# Reading a minibinder interface on a bacterial four-helix bundle protein

The target is a bacterial four-helix bundle protein, possibly one domain of a longer chain.

Target sequence: MKRSKSIFDKIGALIPGYRGYAERDSRRNCDKLIRNQISEKLSECVLNINNKIKIEIKNSNFDTLQELEECRQKFNILSDKIKYAPYGESSLFGDSQIKEDELQKIYELDFELYSLLQESEKHLAEATILDILIYIGSIETMINKRNNFIKEYK

Starting binder, 64 residues: SRRRRRERKLRALLRAYLDAQKRFKKVMARINSPERKGEISDEETSIIIRAVKAKRAFEKFLKE

Modelled complex:
Amino acid sequence: MKRSKSIFDKIGALIPGYRGYAERDSRRNCDKLIRNQISEKLSECVLNINNKIKIEIKNSNFDTLQELEECRQKFNILSDKIKYAPYGESSLFGDSQIKEDELQKIYELDFELYSLLQESEKHLAEATILDILIYIGSIETMINKRNNFIKEYK
Amino acid sequence: SRRRRRERKLRALLRAYLDAQKRFKKVMARINSPERKGEISDEETSIIIRAVKAKRAFEKFLKE
């Protein structure tokens, strides 16, 4: 049976300095690294939406400006939400040894969230309002899943 | 009364719309000036979006 490349190796290729959660002393730094990376990508989405707004104004198209501004605000809210995630004293950061299946879960959450943002950002310039709302909804769902996993960890 | 409250809201929304329209016209004139260089500023963008919101709020109220 072939062993597939670990999801941890895939994350490490995308995010320099990602050390994972196996070692207790590294967990808070890893969590902060990924949260800051996601927040920074969401801030880039804000800038991309601002550019879309300016293009519409230059073309004298005012019909979608309110919806674009609302999308921009939603990206800002998500950026703050992940940057300042309020776990408090999650047992994830104090547990002496996290089980392999729990490690796989948090690695999957980090990888899937980062990949979703990378893909969303890539297509944002040509996205319609409907597309952008779908991206925002999917990203929010993944942020909530990650935050809940950490908050509710044993 | 409900009629007086509606009339006060109508006047407030109309005033907000007309005020925002004046600022919108000034900003668009600056943006469209033949001598204009540089990007649209965040301040200019905000003025334009506020005008769109004020117009929509007024139009929505008229349909109620």
């Amino acid at each position: 049976m072939k062993r597939s490349k670990s999801i941890f190796d895939k994350i490490g290729a995308l995010i320099p300095g990602y050390r994972g959660y196996a070692e207790r002393d590294s967990r808070r730094n890893c969590d902060k690294l990924i949260r800051n990376q996601i927040s920074e990508k969401l801030s880039e989405c804000v800038l991309n939406i601002n550019n879309k707004i300016k293009i519409e104004i230059k073309n004298s198209n005012f019909d979608t400006l309110q919806e674009l501004e609302e999308c921009r605000q939603k990206f800002n809210i998500l950026s703050d939400k992940i940057k300042y995630a309020p776990y408090g004293e999650s047992s994830l950061f104090g547990d002496s040894q996290i089980k392999e299946d729990e490690l796989q879960k948090i690695y999957e959450l980090d990888f899937e969230l980062y990949s979703l943002l990378q893909e969303s950002e890539k297509h944002l310039a040509e996205a319609t309002i409907l597309d952008i709302l779908i991206y925002i909804g999917s990203i929010e769902t993944m942020i909530n899943k990650r935050n809940n996993f950490i908050k509710e960890y044993k | 009364s409900r009629r007086r409250r509606r009339e006060r809201k109508l006047r407030a929304l109309l005033r907000a719309y007309l005020d925002a329209q004046k600022r919108f016209k000034k900003v668009m004139a600056r943006i469209n000036s033949p001598e204009r260089k540089g990007e649209i500023s965040d301040e200019e963008t905000s003025i334009i979006i506020r005008a769109v919101k004020a117009k929509r709020a007024f139009e929505k109220f008229l349909k109620e």

All structures here are computed, so every effect on binding is a prediction rather than a measurement.

The binder presents two helices and the loop between them. On its first helix, F24 and M28 lie against target F62, with M28 also reaching I57. Loop residue I40 sits by target K54, I57 and K58. On the second helix, T45, I48 and I49 cover a largely hydrophobic patch around target I53, I57 and F62. Flanking them, binder D42 meets target N50 and K54, while binder K53 and R56 face the region around target Q66.

Each step is compared with the template, meaning the best design so far.

## Step 1: F24->N/M28->K

Binder F24 and M28 both rest on target F62, and M28 also on I57. With these substitutions, predicted binding is much weaker. No reliable bound arrangement emerges, possibly because making both side chains polar strips too much cover from a hydrophobic surface.

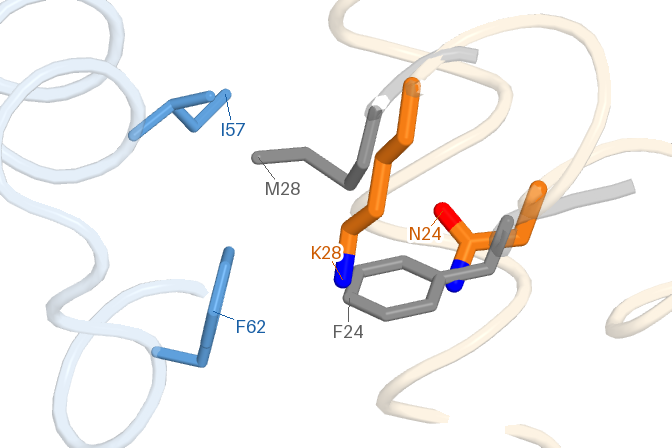
F24->N/M28->K beside target I57 and F62, with old side chains gray, new ones orange and target residues blue. Each close-up shows one of several predicted models, with close polar atoms joined by dashes; only those that persist from model to model count as bonds in the text.

## Step 2: T45->A/I49->T

On the second helix, T45 touches target I53 and I57, and I49 touches target I53 and E69. Predicted affinity falls sharply, and the binder's placement becomes uncertain. Shrinking both residues may leave target I53 poorly covered, though their separate effects are unknown.

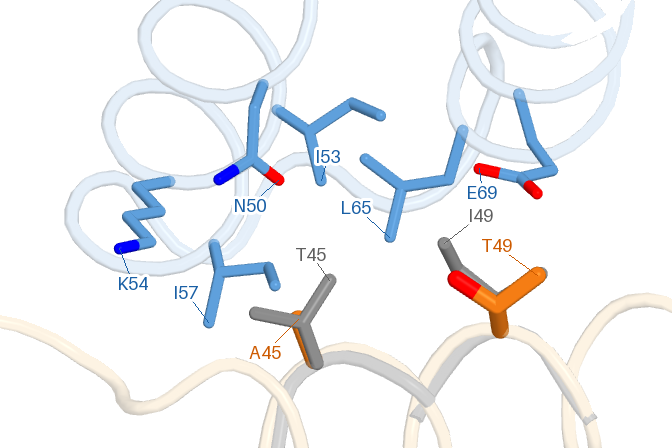
T45->A/I49->T laid onto the template's pose, near target I53, I57 and E69.

## Step 3: F24->A/R56->M

Binder F24 contacts target F62. R56, on the second helix, hydrogen-bonds to the target's D63 backbone and Q66, leans on Q66, and forms a salt bridge with E67. The variant is a far poorer predicted binder, with no dependable pose. Methionine cannot supply arginine's polar bonds, and alanine has little reach toward F62, so both may contribute.

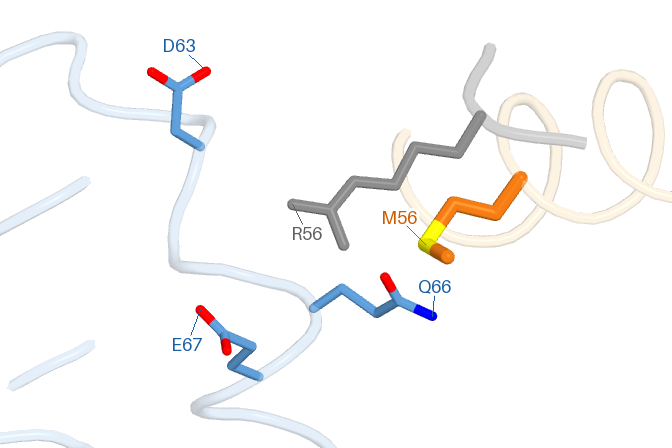
R56->M with target D63, Q66 and E67.

## Step 4: D42->T/I48->M

Binder D42 hydrogen-bonds to target N50 and pairs with K54, while I48 sits on I57 and F62. Predicted affinity is essentially unchanged, so the template stays.

The binder shifts, however. T42 hydrogen-bonds to target E69, M48 additionally reaches L65, and the I40 backbone trades target K54 for R72. Binder T45 leaves target I57, and I49 leaves target I53. Gains and losses seem to cancel.

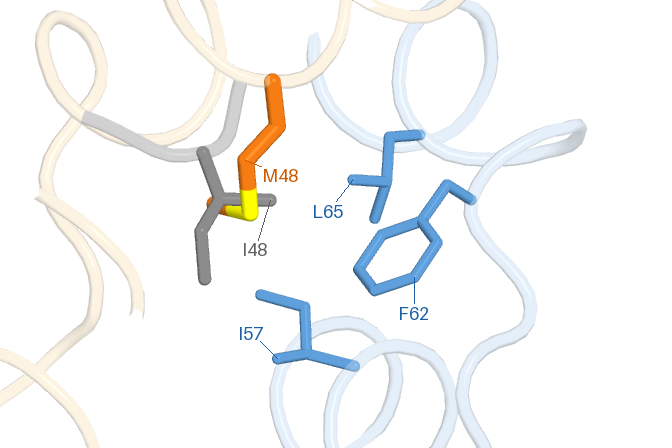
I48->M with target I57, F62 and L65.

## Step 5: D42->G/K53->Y

Binder D42 holds target N50 and K54, and binder K53 lies along Q66. Predicted binding is weaker. Y53 hydrogen-bonds to Q66, but G42 only grazes target E69 and R72. The pose moves, taking binder M28 off F62 and T45 off I57. The new polar contacts apparently do not repay the lost salt bridge and packing.

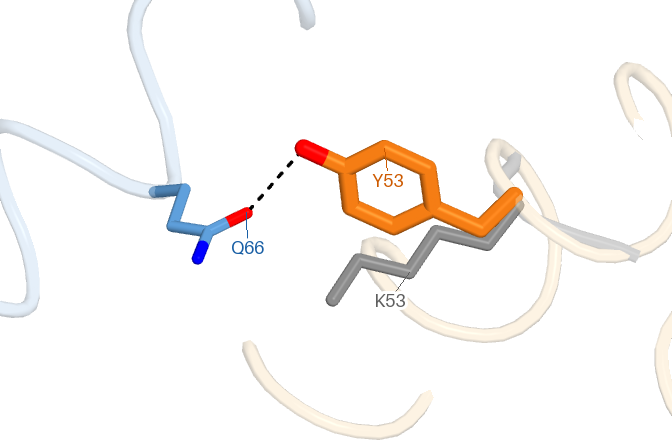
K53->Y by target Q66, with the old binder laid onto the new pose.

## Step 6: D42->N/R56->Q

Both original binder residues make salt bridges, D42 with target K54 and R56 with E67. With neutral amides in their place, predicted affinity falls. N42 just brushes K54, and Q56 scarcely reaches Q66. Amides can hydrogen-bond, but here they appear not to replace the charged groups.

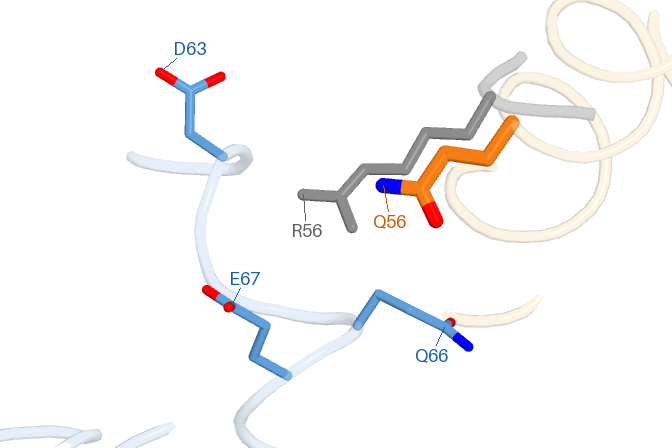
R56->Q with target D63, Q66 and E67.

## Step 7: I49->K/R56->K

Binder I49 rests on target I53 and E69, and R56 engages D63, Q66 and E67. This pair gives a much poorer predicted binder that cannot be placed with confidence. K49 may bring a charge too near target I53, while K56 keeps arginine's charge but lacks the broad guanidinium group that can bond to several partners.

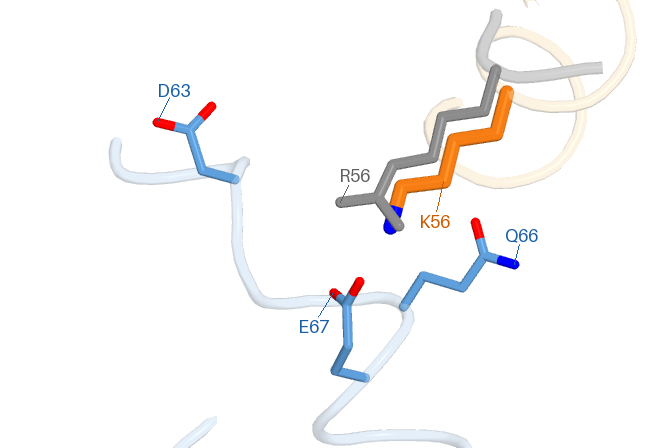
R56->K laid onto the template's pose, by target D63, Q66 and E67.

## Step 8: F24->K/K53->I

Binder F24 lies on target F62, and binder K53 on Q66. Predicted binding is stronger, and both substitutions enter the template.

K24 and I53 keep those same partners, so the contacts alone do not explain the gain. Lysine's long carbon stem may cover F62 as the shorter asparagine and alanine could not, and isoleucine may fit Q66 more snugly. Neither can be credited alone.

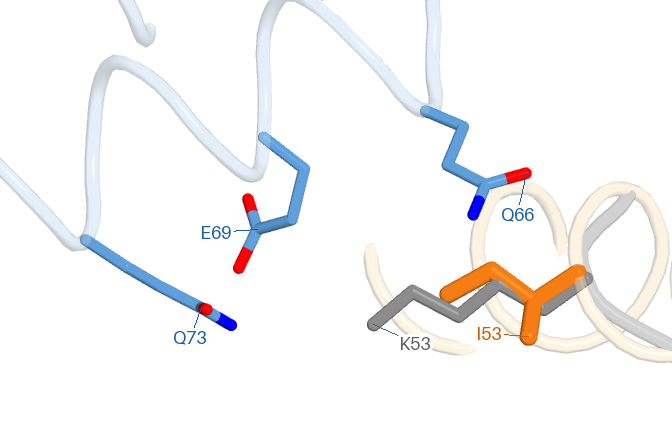
K53->I with target Q66, E69 and Q73.

## Step 9: I48->M/R56->N

Binder I48 covers target I57 and F62, and R56 bridges D63, Q66 and E67. Predicted affinity falls. M48 keeps both hydrophobic partners and binder T45 gains target I53, but N56 retains only a hydrogen bond to Q66. Losing arginine's wider network is the likelier cause.

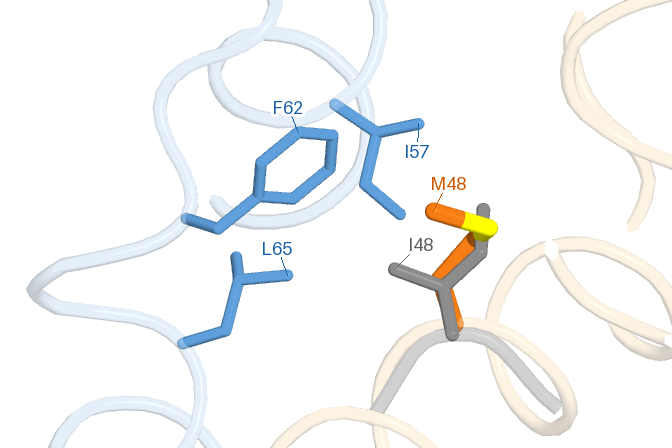
I48->M with target I57, F62 and L65.

## Step 10: I48->W/I49->F

These neighboring binder isoleucines touch target I57 and F62, and target I53 and E69, respectively. With aromatic replacements, predicted binding is far weaker, and no convincing complex forms. The rings are hydrophobic, but together they are probably too bulky for the space between the helices.

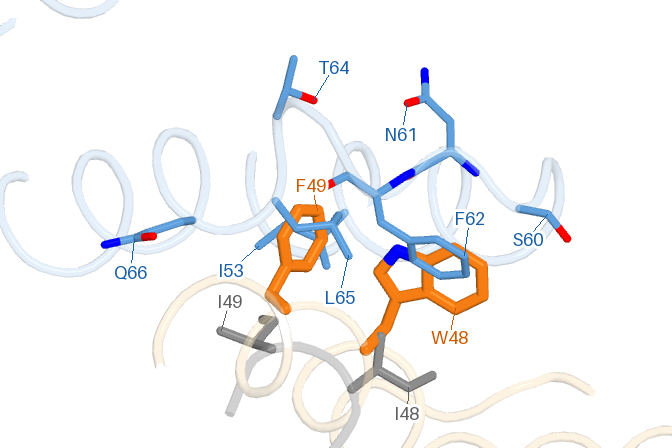
I48->W/I49->F laid onto the template's pose, near target I53, F62, L65 and Q66.

## Step 11: I40->V/E59->L

Loop residue I40 touches target I57 and K58 and bonds through its backbone to K54. Binder E59 has no lasting target contact. The variant is about as good a predicted binder as the template and is not kept. V40 preserves the backbone bond and lies against K54 and I57, while L59 stays clear, suggesting that the loop tolerates a smaller branched residue.

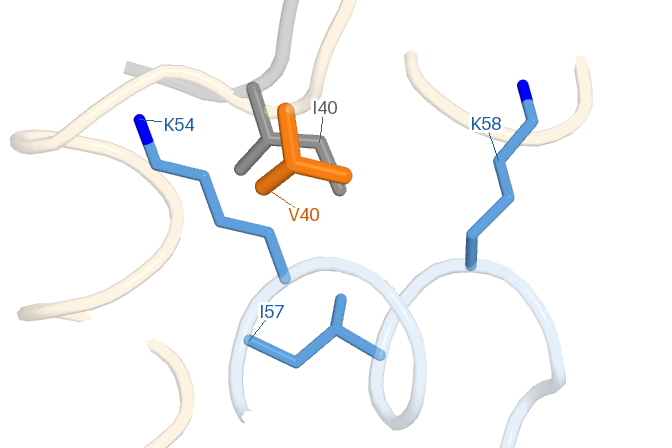
I40->V with target K54, I57 and K58.

## Step 12: N32->T/R56->E

N32, on the first helix, grazes target S60, while R56 binds D63, Q66 and E67. Predicted binding is weaker. T32 makes no consistent contact, and E56 merely rests on Q66, although binder V52 now meets F62. Placing a negative charge near acidic D63 and E67 probably adds repulsion to the loss of bonds.

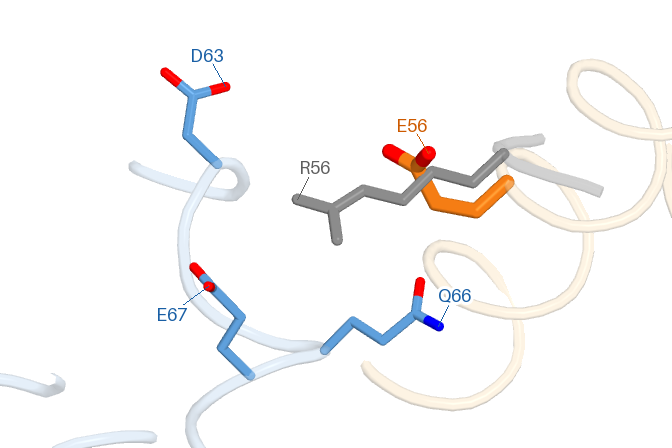
R56->E with target D63, Q66 and E67.

## Step 13: N32->D/I40->Q

Binder N32 skims target S60, and I40 sits among K54, I57 and K58. The result is a poorer predicted binder. D32 lightly touches K58 and S60, and Q40 contacts K54 and I57, hydrogen-bonding to the K54 backbone. Binder I31 gains a backbone bond to K58, and E39 a salt bridge with K54. These additions may not offset losing a hydrophobic side chain beside I57.

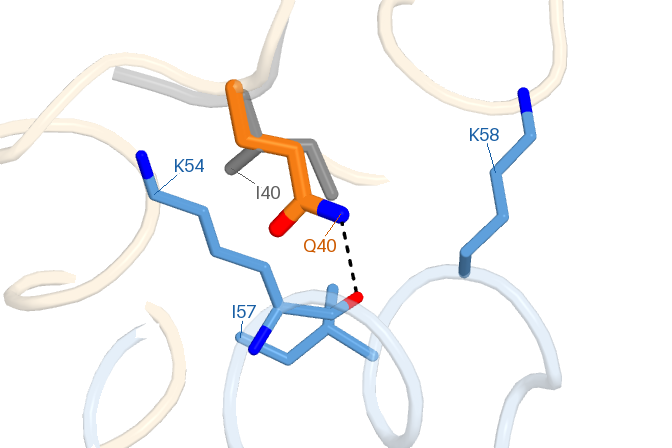
I40->Q with target K54, I57 and K58.

## Step 14: I40->W/V52->I

Binder I40 nestles against target I57 and K58, while V52, on the second helix, lightly meets F62, L65 and Q66. Predicted affinity falls steeply, leaving no trustworthy pose. Both substitutions add volume, and crowding by tryptophan is a plausible cause.

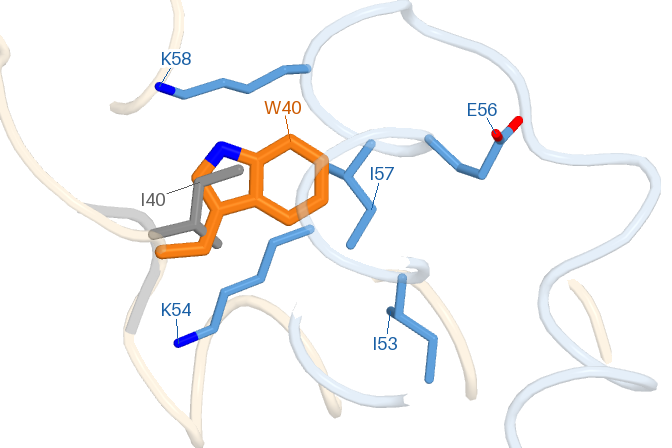
I40->W laid onto the template's pose, near target K54, I57 and K58.

## Step 15: I40->E/D42->Q

Binder I40 contacts target K54, I57 and K58, and D42 pairs with K54. Predicted binding is much weaker. E40 touches only K54, without the backbone bond, and Q42 hardly reaches N50. Binder E39 picks up a salt bridge with K54, which apparently cannot compensate for those losses and for uncovering I57.

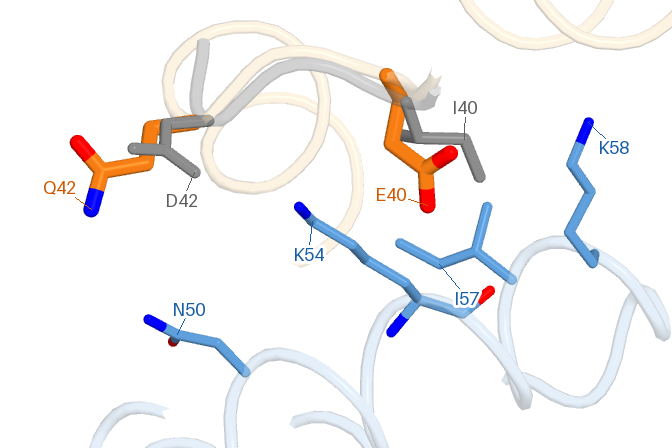
I40->E/D42->Q with target N50, K54, I57 and K58.

## Step 16: I40->D/I53->L

Binder I40 lies on target I57 and K58, and binder I53 on Q66. The variant is a far poorer predicted binder. L53 still touches Q66. D40 keeps the backbone bond to K54 and even forms a salt bridge with K58, but it loses I57. Despite the nearby lysines, hydrophobic cover seems more valuable here than a matching charge.

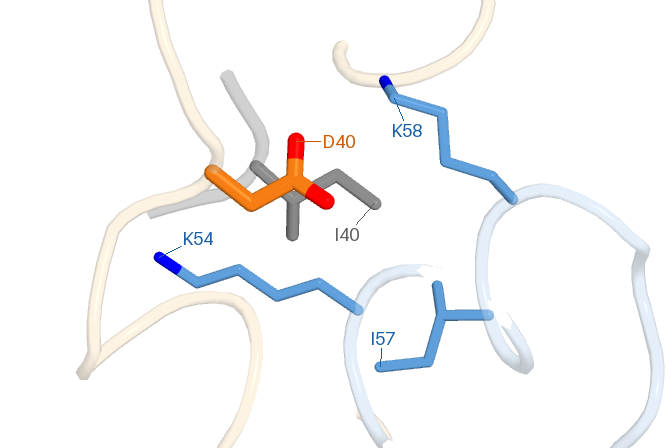
I40->D with target K54, I57 and K58.

## Step 17: E39->A/R56->S

Loop residue E39 only brushes target K54, whereas R56 engages D63, Q66 and E67. Predicted affinity falls. A39 has no regular partner, and S56 hydrogen-bonds only to Q66. Serine's short reach and lack of charge probably account for most of the drop.

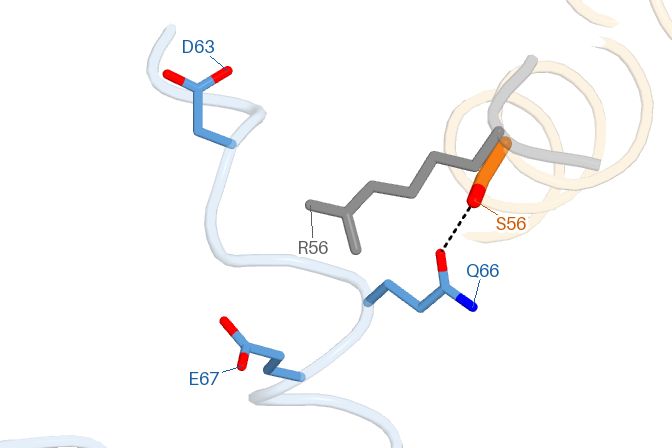
R56->S with target D63, Q66 and E67.

## Step 18: I40->V/T45->A

Binder I40 and T45 both touch target I57, with I40 also holding K54 and K58. Predicted binding is stronger, and the template takes both substitutions.

V40 keeps the backbone bond and rests on K54 and I57, while A45 only skims target I53 and I57. The contacts show no obvious gain, though smaller side chains may let the surfaces settle together. Valine's neutral showing in step 11 hints that alanine or the pairing matters, and alanine's acceptance here casts suspicion on I49->T in step 2.

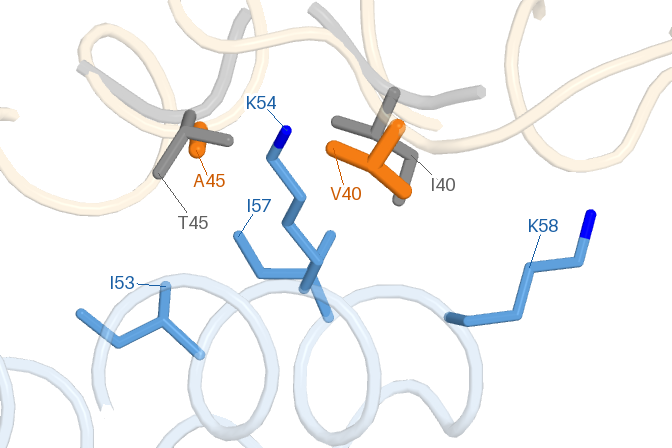
I40->V/T45->A with target I53, K54, I57 and K58.

## Step 19: L10->A/I48->V

L10, on the first helix, has no persistent target contact, and binder I48 covers I57 and F62. Predicted affinity rises, and both substitutions are kept.

V48 retains both partners, while A10 stays away from the target. Binder M28 gains packing against I57, and I31 against K58. The smaller valine may let the first helix draw closer, although an indirect effect of A10 cannot be excluded.

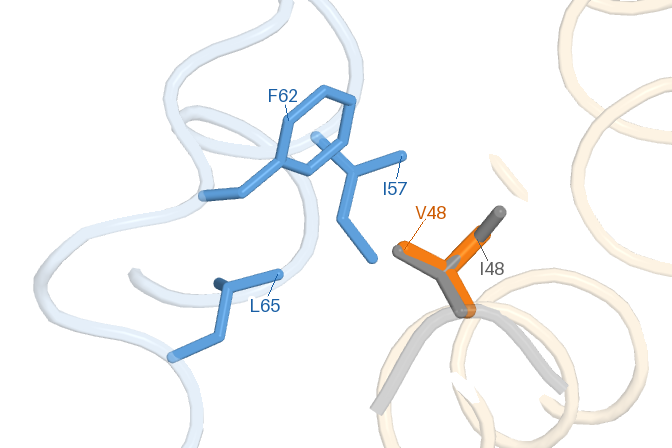
I48->V with target I57, F62 and L65.

## The final design

The best design overall comes from step 19 and carries L10->A/F24->K/I40->V/T45->A/I48->V/K53->I. Its predicted binding is much stronger than the starting design's, and its interface is modeled with confidence.

Final sequence: SRRRRRERKARALLRAYLDAQKRKKKVMARINSPERKGEVSDEEASIVIRAVIAKRAFEKFLKE

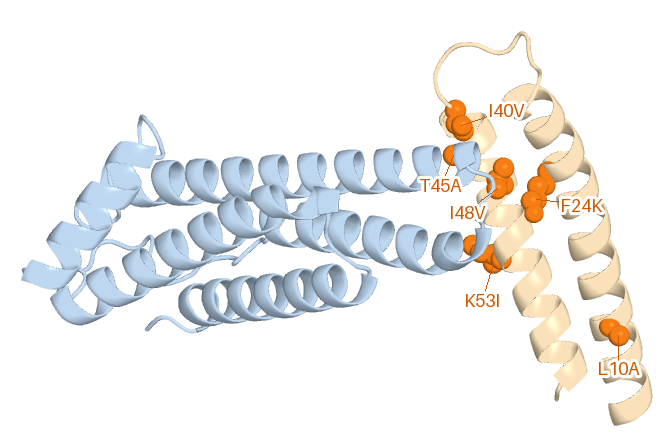
The final complex, with the target pale blue, the binder pale orange and side chains that differ from the start as orange spheres.

## What this target wants from a binder

The predictions favor compact hydrophobic cover over target I53, I57 and F62. Binder M28, V40, V48 and I49 supply it, with alanine fitting at position 45 and I31 extending the contact to target K58. Position 40 suits a small branched side chain, with its backbone bonded to target K54. Binder position 24 need not be aromatic, but seems to need enough length to reach F62, and isoleucine at binder position 53 sits well on Q66.

At the edges, the predictions favor complementary charges. Binder R56 links the target's D63 backbone, Q66 and E67, and every variant replacing it is a poorer predicted binder. Binder D42 serves target N50 and K54, although a variant with threonine there holds level in a shifted pose.

The modeled results argue against large aromatics at binder positions 40, 48 and 49, against polar or charged residues at 40 and 49, and against trading packing on target I57 for an extra salt bridge. Since the substitutions come in pairs, these preferences remain inferences about individual positions.